User: The target is a 2'-5' RNA ligase family protein from Marivirga.

Target sequence: MKLSKKENKQESLFFIAISPVGRVQESIYEVKTTISQKYETKGAFRSPGHITLQMPFKKKENKIPAMAEALTDFSGSFSKFNIDLKNFGAFEPRVVYIQVKENPELEILQSELQKLLKQFQIFNSTYKLRGFNPHVTVAFRDLQKHQFYKLWNEYKDKSFESSFRAEGLTLFKHNGKEWEDHLFFPFIEG

Starting minibinder: MTDLQKELLQVLSIFENDEKFKSQFKSKFTPEDFKTEEGVLSMLKFAYGYVDGKPAFFEFFPDN

Predicted structure:
């Protein structure tokens, strides 16, 4: 068996999310671009638009194939489903996001994903304590507090409505600068 | 250990080589904070909210 010294010791950062598809992803990008140009914030471009199901975790790269096999089997037991996005919300004073409308299928998916990930020593007990609050972040990280309040005052009453079909899970991997699509685990057609 | 304590250790491992994070974390928390649910949640909120040169996690845990 051939193992590189770097490959055996390397840990990477990952997270798991649903990626919007087609024109919805383009619309999210346009929102990010408009906000970035006006409010001098670029942190939201470190990842494409997404709805997080599992917060970032560190894992050895040689452990990913087994987890990926389990995620493939897991996603194969879920059908594609609709997700509706409506208007904006904020987590004061740092985050502006697009709201995800209440979605029981998404909540079940996230709950079952947590059970699976625990088998791989990935823990997410805070969702049990505080609840699952799905959202699509469009400004954060390098958003200055004074800019946050200007941005939120403009966006709190803005309309945004869009819908897409959730097609699977994306495993994102951090490359040192930004998050890249690493693996995709499709849902079944139904 | 509880699943919440295990989650905290999982998150803290991301910052193991970040001396600024470790200094700020040690100045805010004591070992006794690790022994209670409230303490561990406070530690998690601090770590998830840390933005200095690392992936910012507070979009993932927005209850601040």
């Amino acid at each position: 068996m051939k193992l590189s010294k770097k490959e055996n010791k390397q840990e990477s950062l990952f997270f798991i999310a649903i990626s919007p598809v087609g024109r919805v992803q383009e619309s999210i990008y346009e929102v990010k671009t408009t906000i970035s140009q006006k409010y001098e914030t670029k942190g939201a471009f470190r990842s494409p638009g997404h709805i997080t199901l599992q917060m970032p975790f560190k894992k050895k790269e040689n452990k990913i194939p087994a987890m990926a096999e389990a995620l493939t089997d897991f996603s194969g037991s879920f059908s594609k489903f609709n997700i509706d996005l409506k208007n904006f919300g904020a987590f004061e004073p740092r985050v502006v996001y697009i709201q995800v409308k209440e979605n029981p299928e998404l909540e079940i998916l996230q709950s079952e994903l947590q059970k699976l990930l625990k088998q791989f020593q990935i823990f997410n007990s805070t969702y049990k304590l505080r609840g699952f609050n799905p959202h699509v972040t469009v400004a954060f990280r390098d958003l200055q507090k004074h800019q946050f309040y200007k941005l939120w005052n403009e966006y709190k009453d803005k309309s945004f409505e869009s819908s897409f079909r959730a097609e699977g899970l994306t495993l994102f991997k951090h490359n040192g600068k930004e998050w890249e699509d690493h693996l995709f685990f499709p849902f079944i057609e139904g | 250990m509880t699943d919440l304590q295990k989650e905290l250790l999982q998150v803290l491992s991301i910052f193991e080589n970040d001396e600024k994070f470790k200094s700020q974390f040690k100045s805010k928390f004591t070992p006794e904070d690790f022994k209670t649910e409230e303490g561990v949640l406070s530690m998690l909120k601090f770590a998830y909210g840390y933005v200095d040169g690392k992936p910012a996690f507070f979009e993932f845990f927005p209850d601040n």

None of these binders has been made or assayed, so all structures and effects on binding are predictions.

The first step is G53R, in the binder's fourth helix. What happens?

Advisor: It is disfavored by the calculation. G53 only grazes target R141, and the variant cannot be placed reliably. A long cationic side chain beside a target arginine may bring crowding or repulsion, though that is an inference. The starting design remains the incumbent.

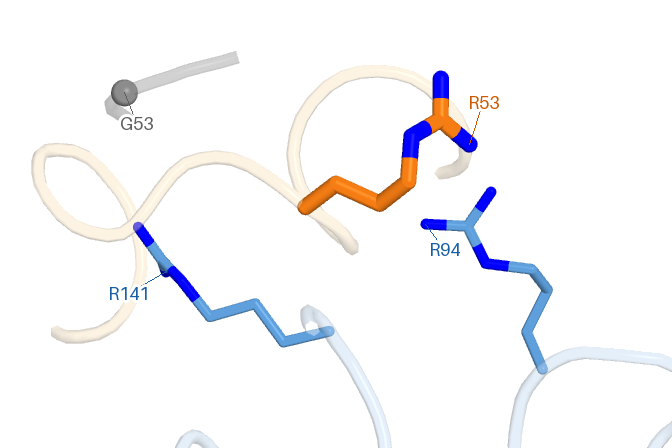
G53R is overlaid on the earlier pose near target R94 and R141, with the old side chain gray, the new one orange and target residues blue. Each close-up shows one of several predicted models, with close polar atoms joined by dashes; a bond that most other predictions lack is treated as absent in the text.

User: What about E7M/E37L/L44Y/F58L?

Advisor: These changes are expected to reduce affinity sharply and are dropped. Binder E7 hydrogen-bonds to target T126 and the backbone of S125 and T126, a network methionine cannot reproduce. E37 rests on target L129, L44 skims T126, and F58 lies against R94, V95, F140 and R141. With no dependable new pose, no single change can be blamed.

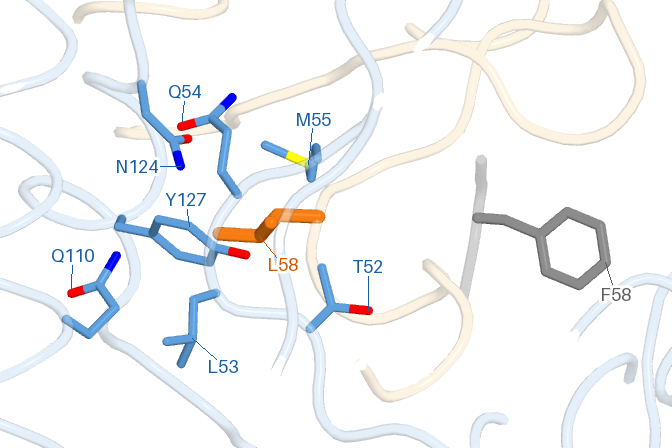
F58L is overlaid on the earlier pose, with target T52, M55 and Y127.

User: And Q10L/I14T, in the first helix?

Advisor: The calculation strongly disfavors the pair, so the incumbent stays. Leucine cannot make Q10's hydrogen bond to the backbone of target F123, and threonine offers target L13 less nonpolar surface than I14 does. Either could matter, but the variant's pose is uncertain.

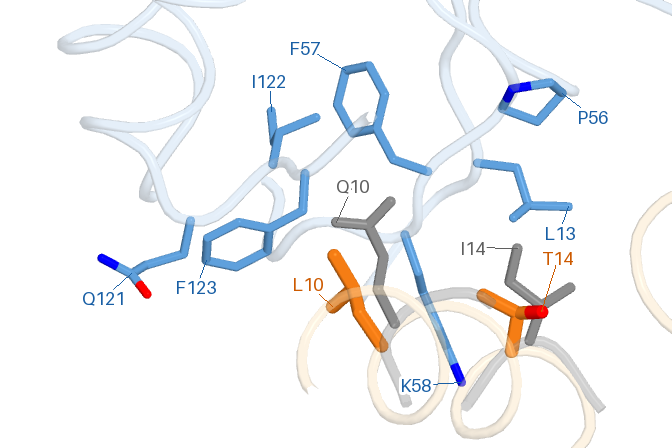
Q10L/I14T is overlaid on the earlier pose near target L13 and F123.

User: How does K6P fare?

Advisor: It is expected to reduce affinity and is not kept. Proline still touches target F123, as lysine does. However, binder L4 leaves target S125 and L129, while E7 trades its bond to the T126 backbone for one to S125. Proline may distort the first helix, which a new contact between binder V51 and target R94 apparently cannot offset.

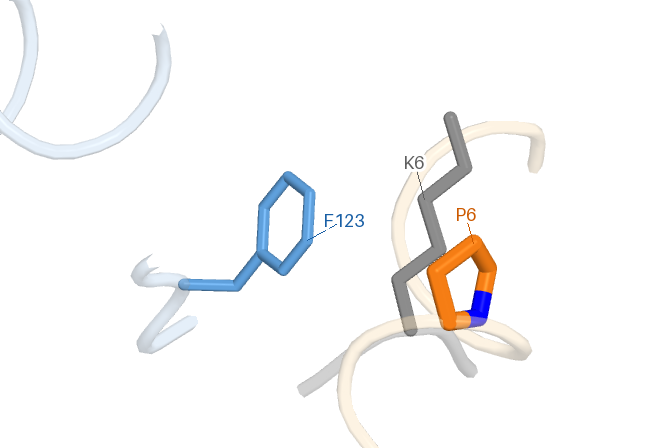
K6P is shown beside target F123.

User: What does F57P do, in the binder's C-terminal loop?

Advisor: It is favored by the calculation and gives a new incumbent. F57 sits against target P56, whereas proline has no persistent partner. Binder I14 now reaches P56, but P55 loses target L13, and F58 loses R94 and R141. These contacts do not explain the gain; proline may stiffen the loop helpfully.

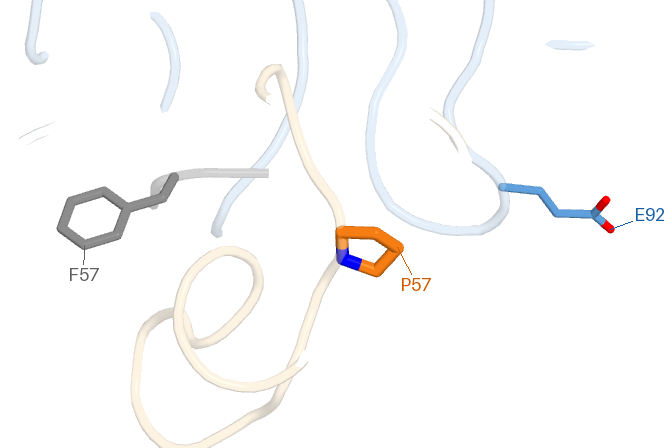
F57P is shown near target E92, with the old binder overlaid on the new pose.

User: Next is E7A/L41G/D52A/E59K.

Advisor: This set is expected to reduce affinity greatly and is discarded. No trustworthy pose emerges. Alanine removes E7's hydrogen-bonding group, and lysine reverses the charge of E59, which bonds to target T137. Binder L41 and D52 have little or no target contact, though glycine could loosen their helix.

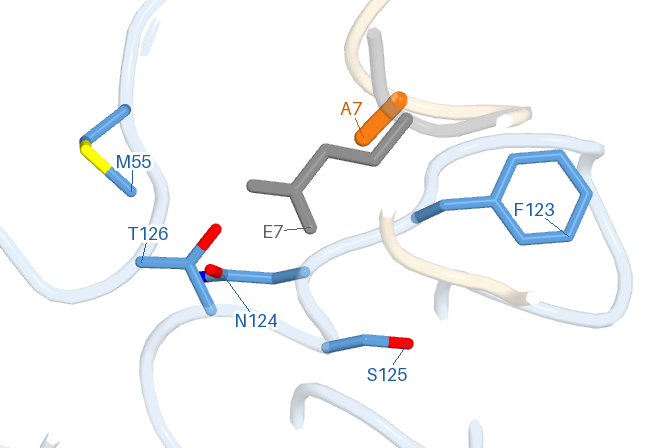
E7A is overlaid on the earlier pose near target F123, N124, S125 and T126.

User: What follows from D3E/E37Y/A56W/E59Y?

Advisor: The calculation disfavors it, leaving the incumbent in place. E3 preserves the salt bridge to target K118, and W56 gains target R94. Y59 moves from target H135 and T137 to F91, while Y37 lets go of L129. The pose shifts, and binder L4 and E7 lose the same contacts as with K6P, which may outweigh the new aromatic packing.

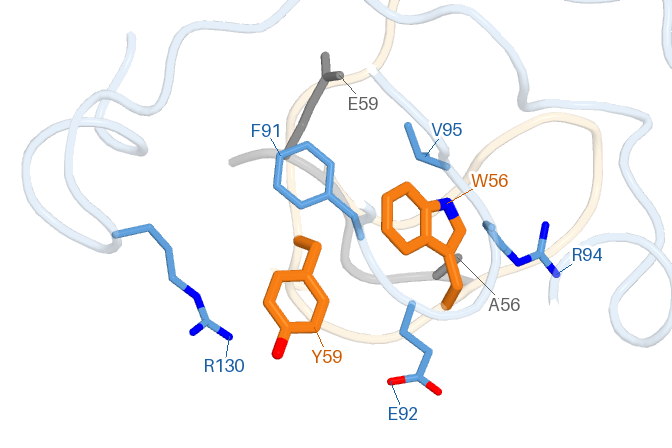
E59Y and A56W are shown near target F91 and R94, with the old binder overlaid on the new pose.

User: How about K6Q/E7D/L41G/Y48F?

Advisor: It is heavily disfavored by the calculation and is not adopted. Aspartate keeps E7's charge but may be too short to bond to target S125 and T126. Binder K6 and Y48, which rest on target F123 and M55 respectively, also change, and L41G recurs. The pose is too uncertain to separate these effects.

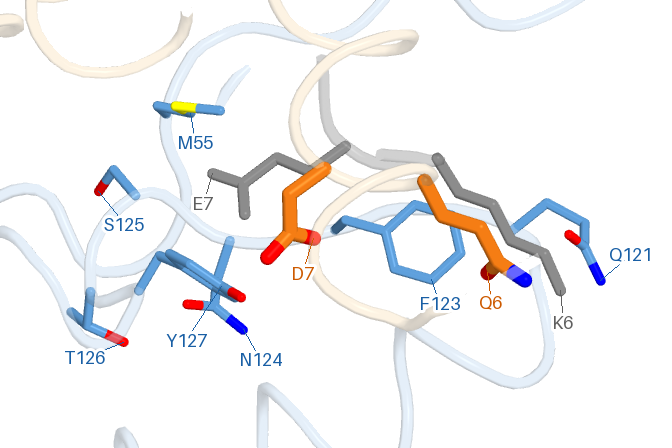
E7D and K6Q are shown with target F123, S125 and T126.

User: And Y50F/D52E, in the fourth helix?

Advisor: Together they are expected to reduce affinity substantially, so neither is kept. Neither original residue consistently touches the target, and the variant has no reliable pose. The contacts leave this result unexplained.

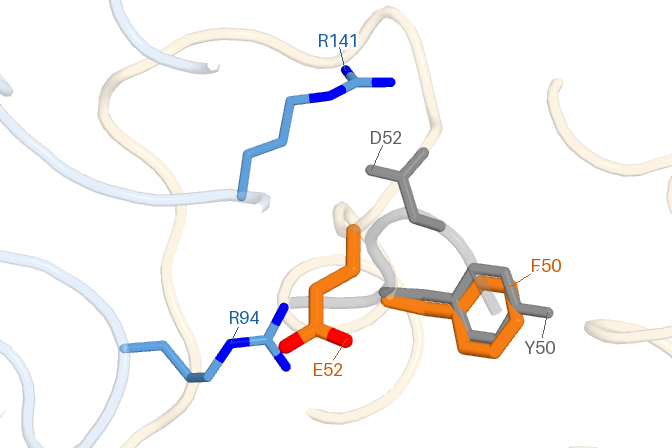
D52E and Y50F are overlaid on the earlier pose near target R94 and R141.

User: What does G53R do now that P57 is present?

Advisor: Here the calculation strongly disfavors it, and the incumbent holds. G53 has no lasting target contact, and the arginine variant again cannot be positioned with confidence. This version of the loop may not accommodate it.

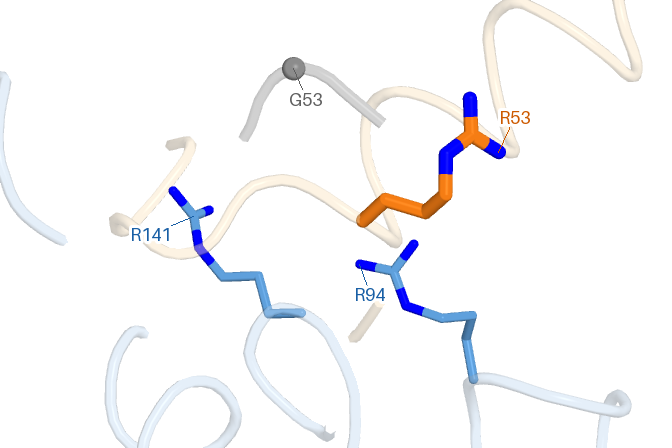
G53R is overlaid on the earlier pose near target R94 and R141.

User: What about D52S/A56K/F58Y/E59R?

Advisor: A large reduction in affinity is expected, and the set is dropped. Binder D52 and A56 have no regular partners, F58 brushes target F140, and E59 contacts H135 and T137. The added positive charge may clash with target R46 and R141, but there is no credible pose to check this against.

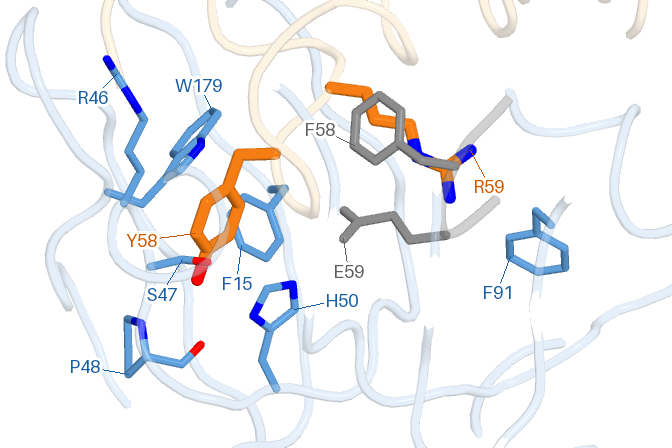
E59R and F58Y are overlaid on the earlier pose near target R46, H50 and F91.

User: And D52I/P55F/P57D/P62K?

Advisor: The calculation disfavors this combination by a wide margin, so the incumbent stands. Of these binder residues, only P62 steadily touches the target, at F91 and N133. The variant's placement is unclear, but replacing three prolines could make this stretch too flexible.

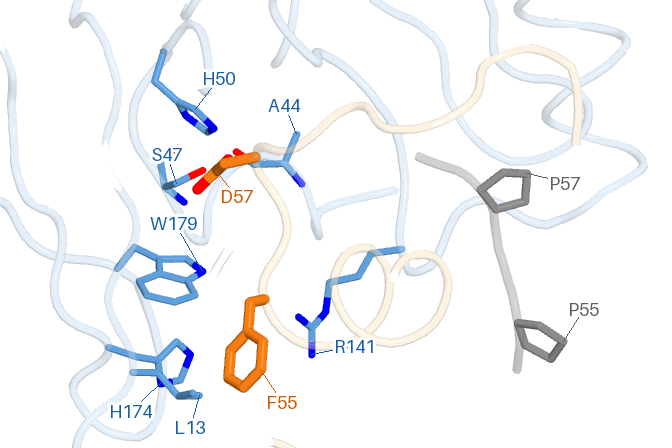
P57D and P55F are overlaid on the earlier pose near target H50, H174 and W179.

User: How does G53R/P55Y/E59F/D63P fare?

Advisor: It is expected to enhance affinity and becomes the incumbent. Three previously unengaged positions find target partners: Y55 nestles against L13, H174 and W179, with a backbone hydrogen bond to W179; P63 meets F91; and the R53 backbone bonds to R46. F59 exchanges target H135 and T137 for nonpolar M55.

Binder K54 and F58 also gain backbone bonds, to target R46 and H135 respectively. Better ring packing and backbone pairing plausibly account for the gain, but no single change can take credit. G53R, disfavored alone, evidently can be accommodated in this company.

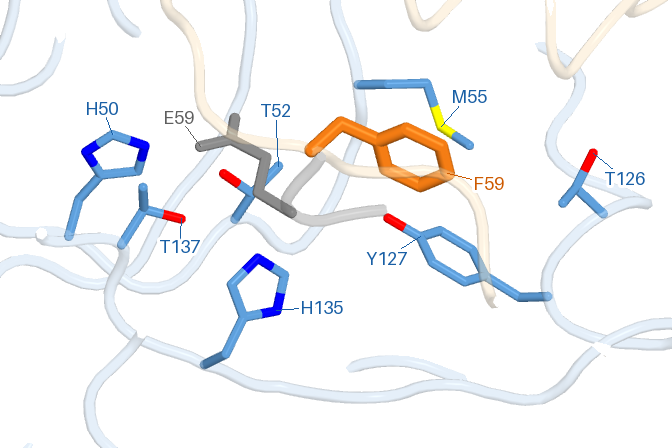
E59F is shown with target T52, M55, H135 and T137.

User: What happens with I14V/E16T/V51E/N64P?

Advisor: It is strongly disfavored by the calculation and is set aside. The smaller V14 only skims target L13 and P56, and T16 gives up the salt bridge to target K58. E51 trades packing on target P56 for a salt bridge with R94, while position 64 still just grazes R130. Binder E7 also loses a bond to target T126. The new ion pair seems poor compensation.

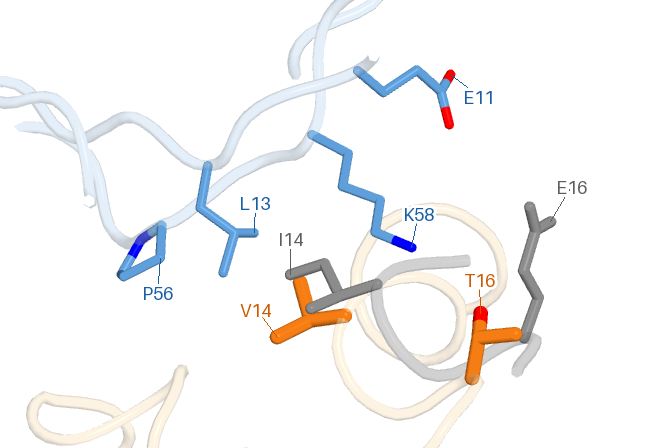
I14V and E16T are shown with target E11, L13, P56 and K58.

User: What about N17D/V51L?

Advisor: The pair is favored by the calculation and is carried forward. Position 17 has no sustained target contact either way. Leucine, like valine, sits on target P56 and may cover it better. Binder R53 loses its backbone bond to target R46, so the contacts offer no clear explanation.

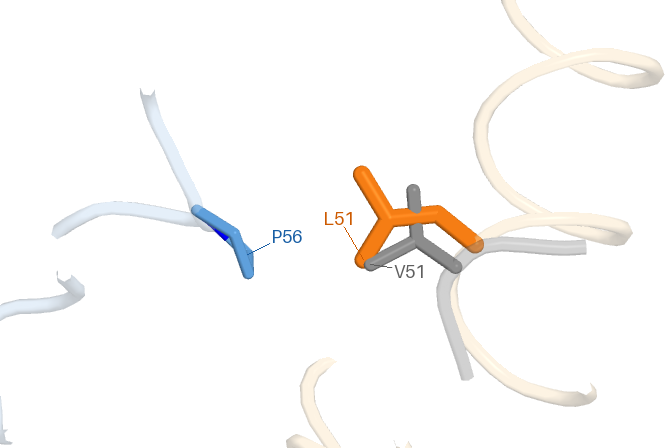
V51L is shown against target P56.

User: And S13E, in the first helix?

Advisor: Expected affinity is essentially unchanged, and the incumbent stays. The backbone bond to target K58 survives, as it needs no particular side chain. Glutamate brings a like charge near target E11, and binder P62 loses a backbone bond to target R130, both at little apparent cost.

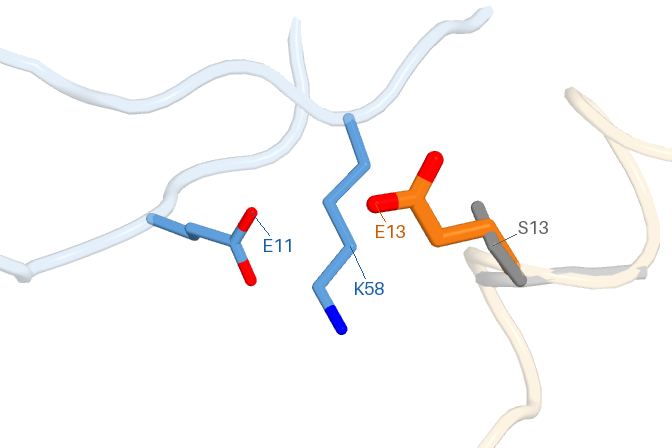
S13E is shown near target E11 and K58.

User: Which design is best overall, and what does this target want?

Advisor: The best combines F57P, G53R/P55Y/E59F/D63P and N17D/V51L. It has a confidently modelled interface and is strongly favored over the start.

Final sequence: MTDLQKELLQVLSIFEDDEKFKSQFKSKFTPEDFKTEEGVLSMLKFAYGYLDRKYAPFFFFPPN

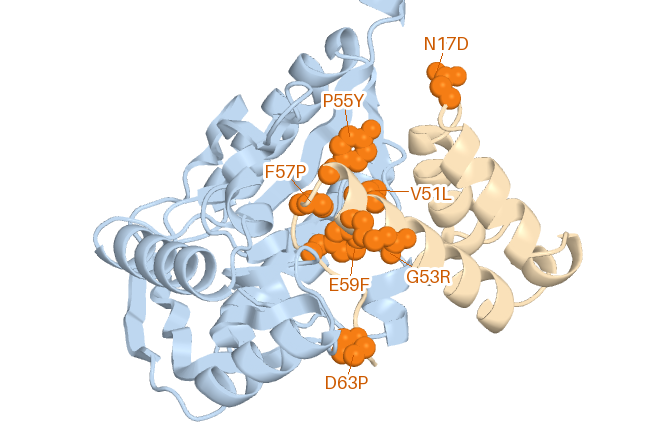
The whole final complex is shown with the target pale blue, the binder pale orange and side chains that differ from the start as orange spheres.

Around the first helix, the predictions favor keeping polar anchors: binder D3 and E16 for target K118 and K58, E7 for S125 and T126, and Q10 for the F123 backbone. Nonpolar L4 and I14 cover target L129 and L13, respectively.

Toward the C-terminus, they favor nonpolar and aromatic side chains. Binder L51 meets target P56, Y55 meets H174 and W179, F58 meets H50 and F140, F59 meets M55, F60 meets F91 and V95, and F61 meets T126 and R130. Prolines at 57, 62 and 63 add packing and may steady the loop for backbone hydrogen bonds.

They argue against proline at binder position 6 and against G53R alone. Replacing E7, trimming I14, glycine at 41 and positive charge at 59 also look best avoided, though these appear only alongside other changes.